Researcher: A phenylalanine in a loop, between an aspartate and a glycine, marks our site on the target, a plasmid pRiA4b Orf3-like domain-containing protein from Planctomycetota. The binder is a 92-residue minibinder.

The target sequence is: MSQAVFVLKVGLSGCEDIWRRIAVRGSQTLDDLHEAIFDAFDRYDEHLYSFYFPKPGSRGRARKRDGKEYTSSVMAEEESAFGEDDAPGNAEDTRMDSLGLKPRRKFHYLFDFGDEWWHDITVEQIDAPAERGKYPRILQKQGESPPQYPDSDEMDD

The starting binder is: RRRRKKRRKEREDEHADEVEEFIKEIKEILKEYSKRDDKLDKEDQDYLRKVRKKLIQLIAELKENGANDIAYDKLKYLLFKLSRLIERKRKR

In silico complex, binder last:
Amino acid sequence: MSQAVFVLKVGLSGCEDIWRRIAVRGSQTLDDLHEAIFDAFDRYDEHLYSFYFPKPGSRGRARKRDGKEYTSSVMAEEESAFGEDDAPGNAEDTRMDSLGLKPRRKFHYLFDFGDEWWHDITVEQIDAPAERGKYPRILQKQGESPPQYPDSDEMDD
Amino acid sequence: RRRRKKRRKEREDEHADEVEEFIKEIKEILKEYSKRDDKLDKEDQDYLRKVRKKLIQLIAELKENGANDIAYDKLKYLLFKLSRLIERKRKR
């Protein structure tokens, strides 16, 4: 069992004052991280998701979907539907400690392909000592979670 | 108002099988065209753009009817992949 703990700052894209700091073990997966983010932002309806890892050294306004993709097993297990170079990794099979993460590394999390909730993730620590208790865990919260479905025009006329 | 809501739900249920069949069709198209290493020729790109247009129209119709389920997620994901395939360029 990996003893290393990764500390990640997960910000809601476009909202500098809404973010969560999450601790996850190196032996846990991107799917475990997804569930932690899902809970940390108070979401309740499940949707498909992806993680995107831009190439190190990328500059400028690279599109968020550029780079290696890992997605929910539903989409990743349909590898035959995509070309070999475009096949996403399976988030359920991808351990945090297999990603070569370093402090200050940035990557992106997209939740809900319909409403497209983007999150910007920064790696803050990779070798924090593990403590007893449950992981993943939310270390800090800043700002209120927006409603998962922020359609307020239901009340407008 | 309740009658219109019930009619929309019944209509959405009738469309579910059609949506899943279209998802299968898009997956087969992506599988076929993603295997190619070379640039797609103009006829292939024109065909794929027609497919994307149909996909965009279906997504808009479903969104208008309040779709927000896993099948809708799949359609949006496939739209992204299809768009990347159409716009794929080799490094110059």
């Amino acid at each position: 069992m990996s003893q290393a703990v990764f500390v990640l700052k997960v910000g809601l894209s476009g909202c500098e004052d809404i973010w969560r700091r999450i601790a996850v073990r190196g032996s846990q997966t991107l799917d475990d991280l997804h569930e932690a983010i899902f809970d940390a932002f108070d979401r309740y309806d499940e949707h498909l998701y992806s993680f995107y890892f831009p190439k190190p050294g990328s500059r400028g306004r690279a599109r968020k979907r550029d780079g290696k993709e890992y997605t929910s097993s539903v989409m990743a297990e349909e590898e035959s539907a995509f070309g070999e170079d475009d096949a996403p990794g399976n988030a359920e099979d991808t351990r945090m400690d297999s990603l070569g993460l370093k402090p200050r590394r940035k990557f992106h999390y997209l939740f809900d392909f319909g409403d497209e909730w983007w999150h910007d993730i920064t790696v803050e620590q990779i070798d924090a000592p593990a403590e007893r208790g449950k992981y993943p865990r939310i270390l800090q919260k800043q700002g209120e979670s927006p409603p998962q479905y922020p359609d307020s025009d239901e009340m407008d006329d | 108002r309740r009658r219109r809501k019930k009619r929309r739900k019944e209509r959405e249920d009738e469309h579910a099988d059609e949506v899943e069949e279209f998802i299968k069709e898009i997956k087969e198209i992506l599988k076929e065209y993603s295997k190619r290493d070379d640039k797609l020729d103009k006829e292939d790109q024109d065909y794929l753009r027609k497919v994307r247009k149909k996909l965009i129209q279906l997504i808009a119709e479903l969104k208008e009817n309040g779709a927000n389920d896993i099948a809708y997620d799949k359609l949006k994901y496939l739209l992204f992949k299809l768009s990347r395939l159409i716009e794929r360029k080799r490094k110059r």

How do the two meet?

Modeller: Every structure and binding outcome here is computed, not measured. The binder's fourth helix lies across that phenylalanine, the target's Phe113, and nearby His47, Leu48 and Glu69. Its second helix meets the target from Glu78 to Phe82. Each mutant is compared with the best design so far.

Researcher: Which way does affinity move with I70K?

Modeller: Sharply downward, in the prediction. The binder's Ile70, on the fourth helix, rests against the target's His47 and Leu48. With lysine, no reliable bound arrangement emerges, which suggests that a flexible, charged side chain is a poor substitute for that greasy contact.

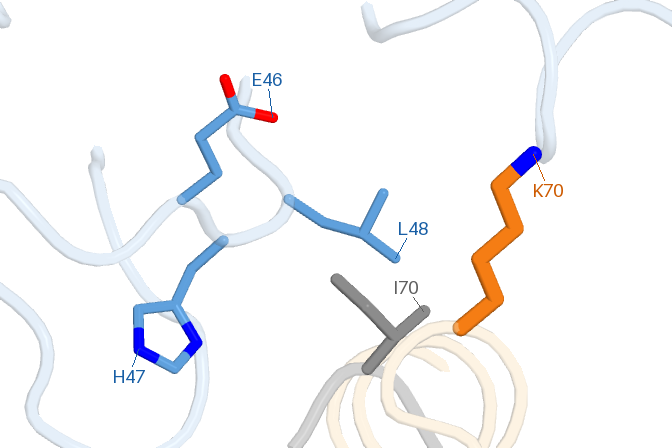
I70K beside the target's Glu46, His47 and Leu48, with the old side chain gray, the new one orange and target residues blue. Here and below, any dashes link polar atoms that lie close in one sampled model; the text counts only contacts that most of the models share.

Researcher: Should I70D go into affinity maturation?

Modeller: No, it is predicted to undermine binding badly. Aspartate offers little nonpolar surface to the target's His47 and Leu48, and the binder again has no dependable placement. Since both charges fare poorly, the position probably needs hydrophobic packing.

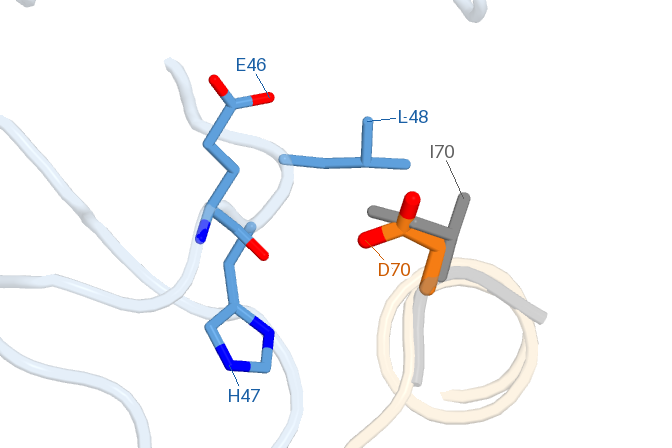
I70D laid onto the earlier pose, near the target's Glu46, His47 and Leu48.

Researcher: If the best design so far acquires D73K/Y77I, where does binding go?

Modeller: Far down, the prediction says. Both sit on the fourth helix. The binder's Asp73 hydrogen-bonds to the target's His47 and the backbone of Leu48 and Phe113. The binder's Tyr77 hydrogen-bonds to the target's Glu69 and lies against Met75, Phe82 and Phe113. Lysine cannot accept hydrogen bonds as aspartate does, and isoleucine has no polar group. The mutant finds no convincing fit, and either edit could be responsible.

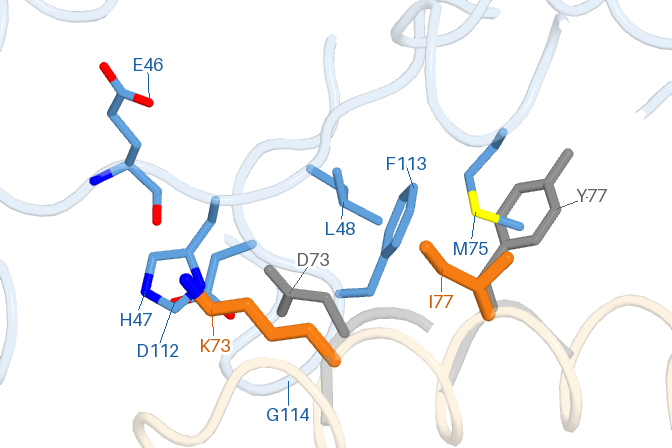
D73K/Y77I laid onto the earlier pose, with the target's His47, Leu48, Met75 and Phe113.

Researcher: Is the K27T mutant an improvement?

Modeller: Yes, a predicted improvement, and it becomes the best design so far. Lys27, on the binder's second helix, leans on the target's Glu78, whereas threonine only grazes Glu78 and Ala81. Elsewhere, the binder's Lys81 gains a salt bridge to the target's Asp86, while the binder's Asn68 leaves the target's Tyr149. A shorter side chain may let the helices settle differently, though its own contacts don't explain the gain.

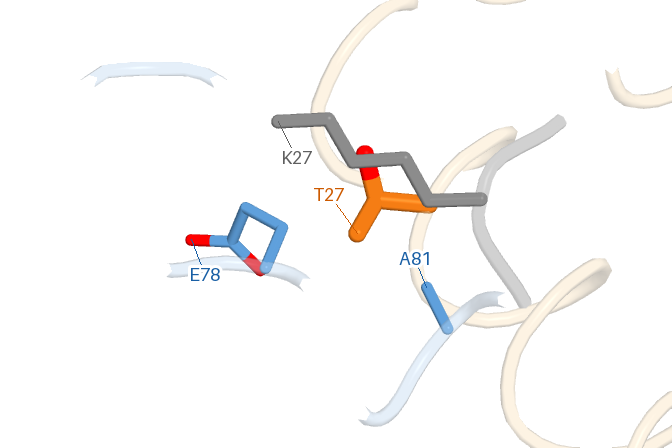
K27T next to the target's Glu78 and Ala81.

Researcher: Any binding benefit from L30F?

Modeller: None, it is a predicted liability. The binder's Leu30, on the second helix, touches the target's Ala81 and Phe82. Phenylalanine keeps only Phe82, and the new salt bridge from the binder's Lys81 disappears. The rigid ring may fit here less comfortably than leucine.

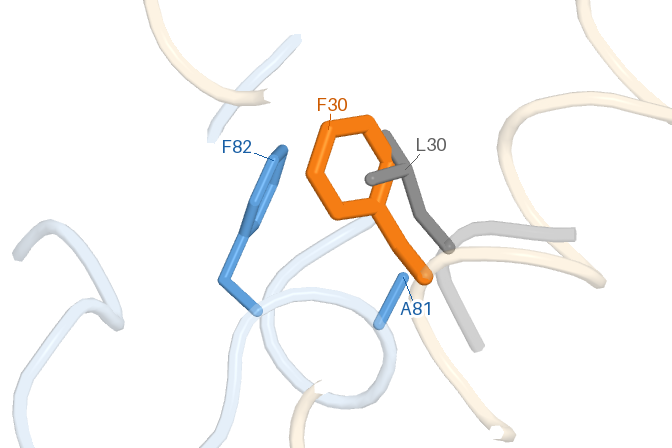
L30F alongside the target's Ala81 and Phe82.

Researcher: Does Y72F hurt or help?

Modeller: It is predicted to hurt a great deal. Tyr72, on the binder's fourth helix, sits against the target's Gly114, and with phenylalanine the complex becomes uncertain. Only a hydroxyl is removed, and it has no evident hydrogen bond to the target, so the contacts leave this unexplained.

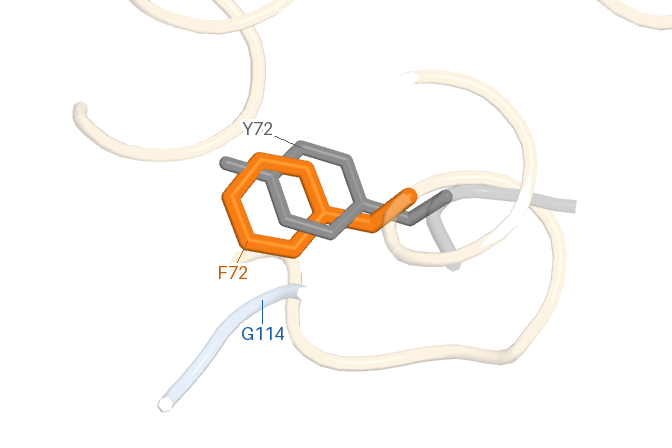
Y72F laid onto the earlier pose, by the target's Gly114.

Researcher: Which direction does affinity take with K74R/K76M?

Modeller: Steeply downward, as modelled. On the binder's fourth helix, Lys74 contacts the target's Met75, and Lys76 lies along the target's Phe113 and Gly114. Arginine keeps the charge with a broader tip, while methionine removes a positive charge near an acidic loop. No trustworthy arrangement results, and the two effects can't be separated.

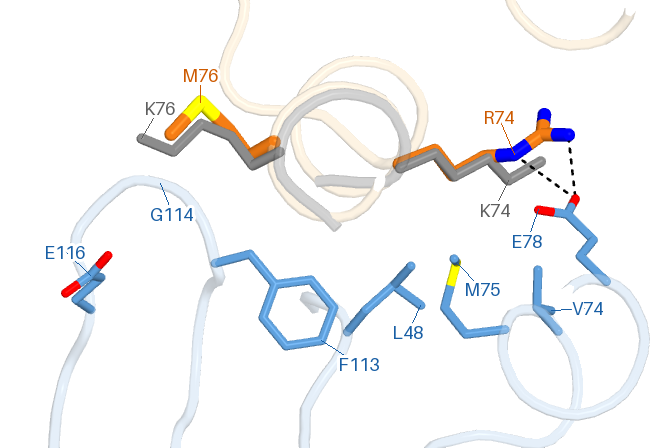
K74R/K76M with the target's Met75, Glu78, Phe113 and Gly114.

Researcher: Does T27S/R88Q belong in the maturation round?

Modeller: No, it is expected to weaken binding severely. Serine at binder position 27 brushes the target's Glu78 and Phe82, where threonine brushes Glu78 and Ala81. Position 88, in the binder's tail, has no lasting contact as arginine or glutamine. Yet the binder shifts: its Ile70 leaves the target's His47, its Tyr72 leaves Gly114, and its Glu20 approaches the like-charged Glu78. The lost methyl or the lost charge could lie behind that.

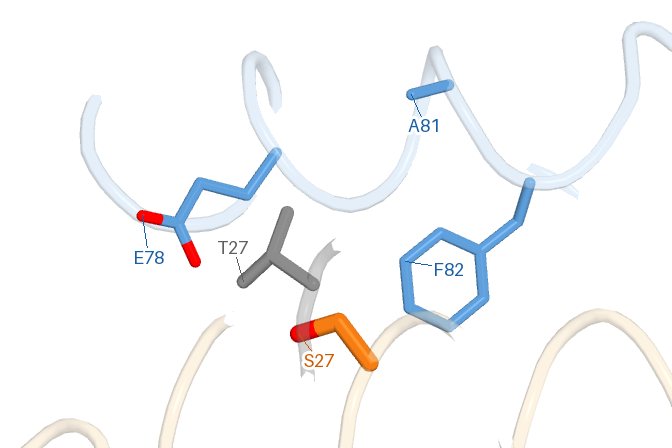
T27S near the target's Glu78, Ala81 and Phe82.

Researcher: Suppose the best design so far takes on K81L. How does binding move?

Modeller: Down a long way, by prediction. The binder's Lys81, on the fourth helix, forms salt bridges with the target's Glu69 and Asp86, hydrogen-bonds to the Asp86 backbone and touches Phe82. Leucine can offer packing but none of those polar interactions, which may be why no clear docking remains.

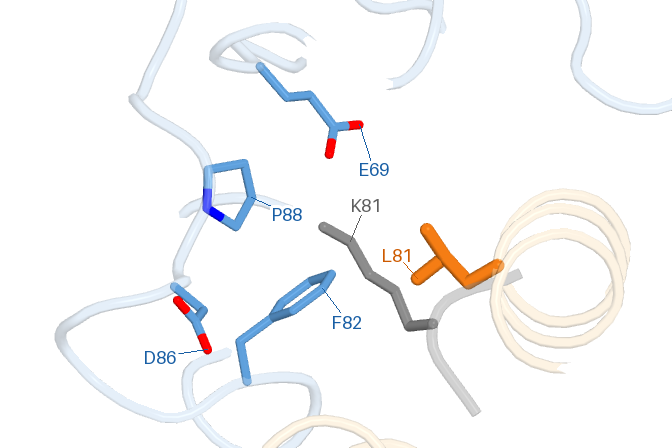
K81L among the target's Glu69, Phe82, Asp86 and Pro88.

Researcher: Does F80Q/K81Q improve on the best design so far?

Modeller: No, it is a big predicted step backward, with no credible placement. The binder's Phe80, on the fourth helix, rests on the target's Arg65, and glutamine gives up that flat ring. Glutamine at binder position 81 can donate hydrogen bonds but cannot form salt bridges with the target's Glu69 and Asp86. Both losses may matter.

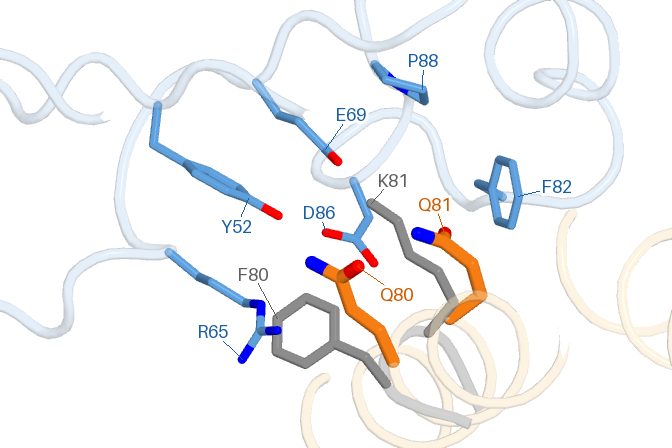
F80Q/K81Q laid onto the earlier pose, with the target's Arg65, Glu69, Phe82 and Asp86.

Researcher: Is there a benefit from K76E?

Modeller: None, the predicted cost is heavy. Like lysine, glutamate at binder position 76 lies against the target's Phe113 and Gly114, but the binder moves. Its Ile70 trades the target's His47 for Val74, its Tyr72 leaves Gly114, and its Asp73 loses the Leu48 backbone hydrogen bond. Repulsion from the target's Asp112 and Glu116 is a plausible cause.

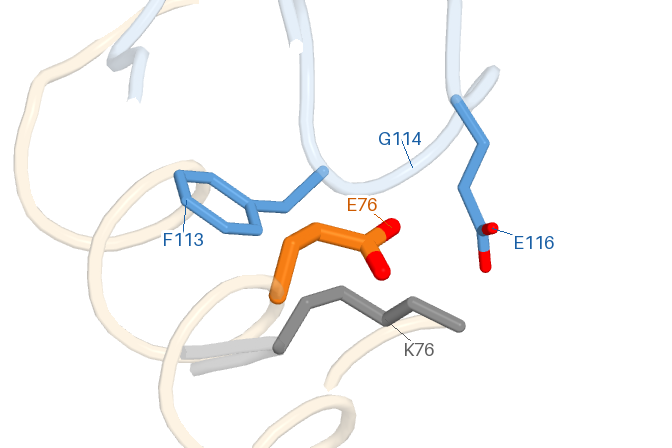
K76E beside the target's Phe113, Gly114 and Glu116.

Researcher: Does D73R/L78I help or hurt?

Modeller: It hurts greatly in the prediction, leaving the binder without a settled position. The binder's Asp73 sits near the target's like-charged Asp112, so arginine might look attractive, but it is bulky and cannot reproduce aspartate's hydrogen bonds. The binder's Leu78 only skims the target's Met75, though β-branched isoleucine could disturb the fourth helix. I suspect position 73, but neither replacement there comes alone.

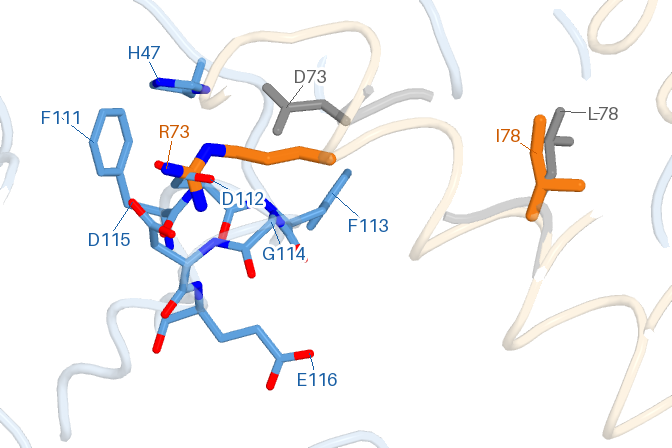
D73R/L78I laid onto the earlier pose, near the target's His47, Asp112, Phe113 and Gly114.

Researcher: Where does affinity go with K81Y?

Modeller: Strongly downward, as computed, and the docking is unresolved. Tyrosine brings a ring and a hydroxyl, but cannot replace the binder lysine's salt bridges to the target's Glu69 and Asp86. Together with leucine and glutamine, it points to a need for positive charge here.

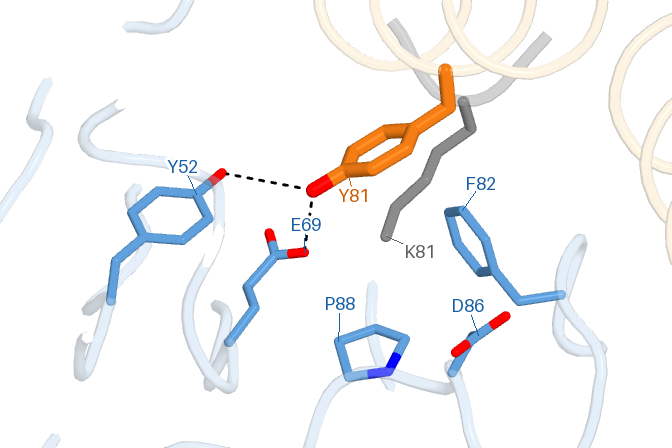
K81Y with the target's Tyr52, Glu69, Phe82 and Asp86.

Researcher: Should K31L go forward into maturation?

Modeller: No, predicted binding suffers badly. Lys31, on the binder's second helix, touches the target's Ala81, while leucine contacts Phe82 instead. The binder shifts, its Lys76 gaining a salt bridge to the target's Asp112 but its Ile70 and Tyr72 leaving His47 and Gly114. Lysine may better suit this acidic stretch, and the new contacts apparently don't repay those lost.

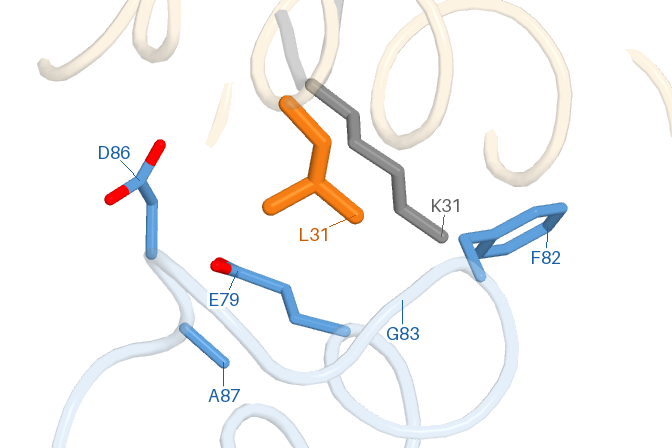
K31L with the old binder laid onto the new pose, near the target's Glu79, Phe82 and Asp86.

Researcher: If the best design so far gains R4P/Y77H, which way does binding move?

Modeller: Upward, the prediction says, so both edits carry forward. Binder position 4, in a loop, has no lasting target contact before or after. Histidine at binder position 77 keeps tyrosine's hydrogen bond to the target's Glu69 and its packing on Met75 and Phe113, but releases Phe82. The binder's Thr27 and Lys31 now pack on that Phe82, and its Ser34 reaches the target's Asp86. In exchange, the binder's Lys81 loses its Phe82 contact and Asp86 salt bridge, and its Asp73 loses the Phe113 backbone bond. The smaller ring may make room for the second helix, though proline could contribute too.

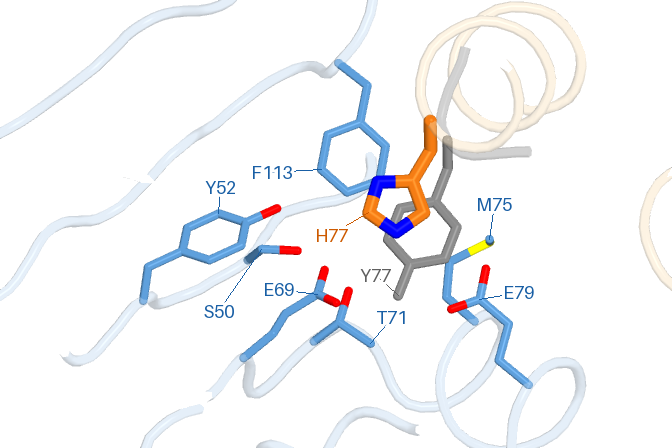
Y77H among the target's Glu69, Met75, Glu79 and Phe113.

Researcher: Is the F80Y mutant an improvement?

Modeller: Yes, in predicted binding, and it becomes the best design so far. Tyrosine at binder position 80 preserves phenylalanine's packing on the target's Arg65 and adds a hydrogen bond to that residue's backbone. The gain probably comes from adding a polar anchor while keeping the ring.

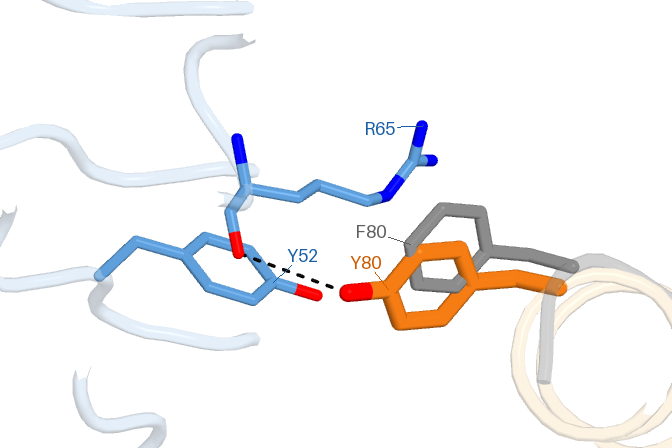
F80Y beside the target's Tyr52 and Arg65.

Researcher: Any binding benefit from L30F/D69A?

Modeller: None, it is predicted to do harm. Binder position 30 contacts the target's Phe82 as either residue. The binder's Asp69, in a loop, has no steady contact, and alanine only grazes the target's Glu46 and His47. The binder shifts, breaking the salt bridge from its Glu87 to the target's Arg63 and bringing its Glu20 near the target's Glu78. This agrees with the earlier L30F result, though alanine's share is unknown.

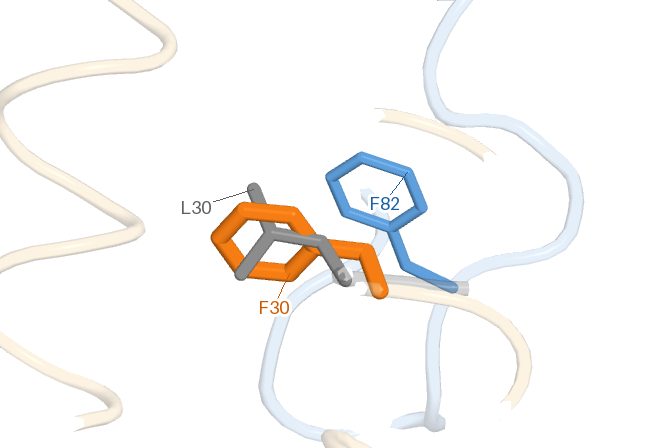
L30F next to the target's Phe82.

Researcher: Which design comes out best overall?

Modeller: The one carrying R4P/K27T/Y77H/F80Y, with a confidently modelled interface and predicted binding far better than the start.

Its sequence is: RRRPKKRRKEREDEHADEVEEFIKEITEILKEYSKRDDKLDKEDQDYLRKVRKKLIQLIAELKENGANDIAYDKLKHLLYKLSRLIERKRKR

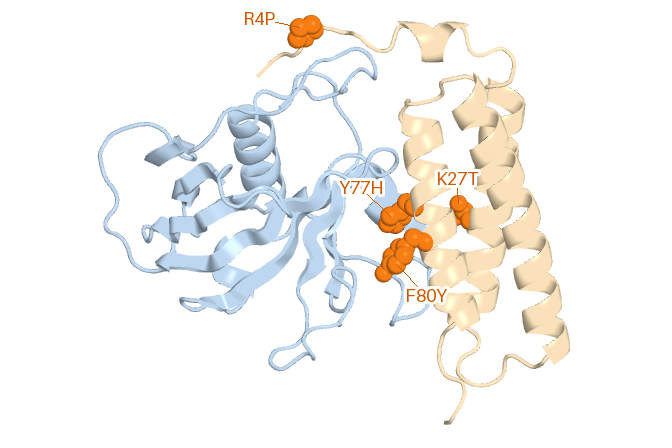
The final complex, with the target pale blue, the binder pale orange and side chains that differ from the start as orange spheres.

Researcher: What does this target want from a binder?

Modeller: The predictions favor an interface carried by the binder's fourth helix. It needs hydrophobic Ile70 against the target's His47 and Leu48, Tyr72 over Gly114, and Lys76 along Phe113 and Gly114. Position 81 favors lysine, which in the final model pairs with the target's Glu69 and Glu79. Position 80 favors a ring with a hydroxyl for the target's Arg65. With less certainty, because their edits come paired, the predictions favor the binder's Asp73 bonding to the target's His47 and nearby backbone, and a compact polar ring at 77 bonding to Glu69.

On the binder's second helix, they favor Thr27, Leu30 and Lys31 around the target's Phe82. They argue against charge at binder position 70, acid at 76, neutral residues at 81, phenylalanine at 30 or 72, and leucine at 31, and they caution against large basic residues at 73.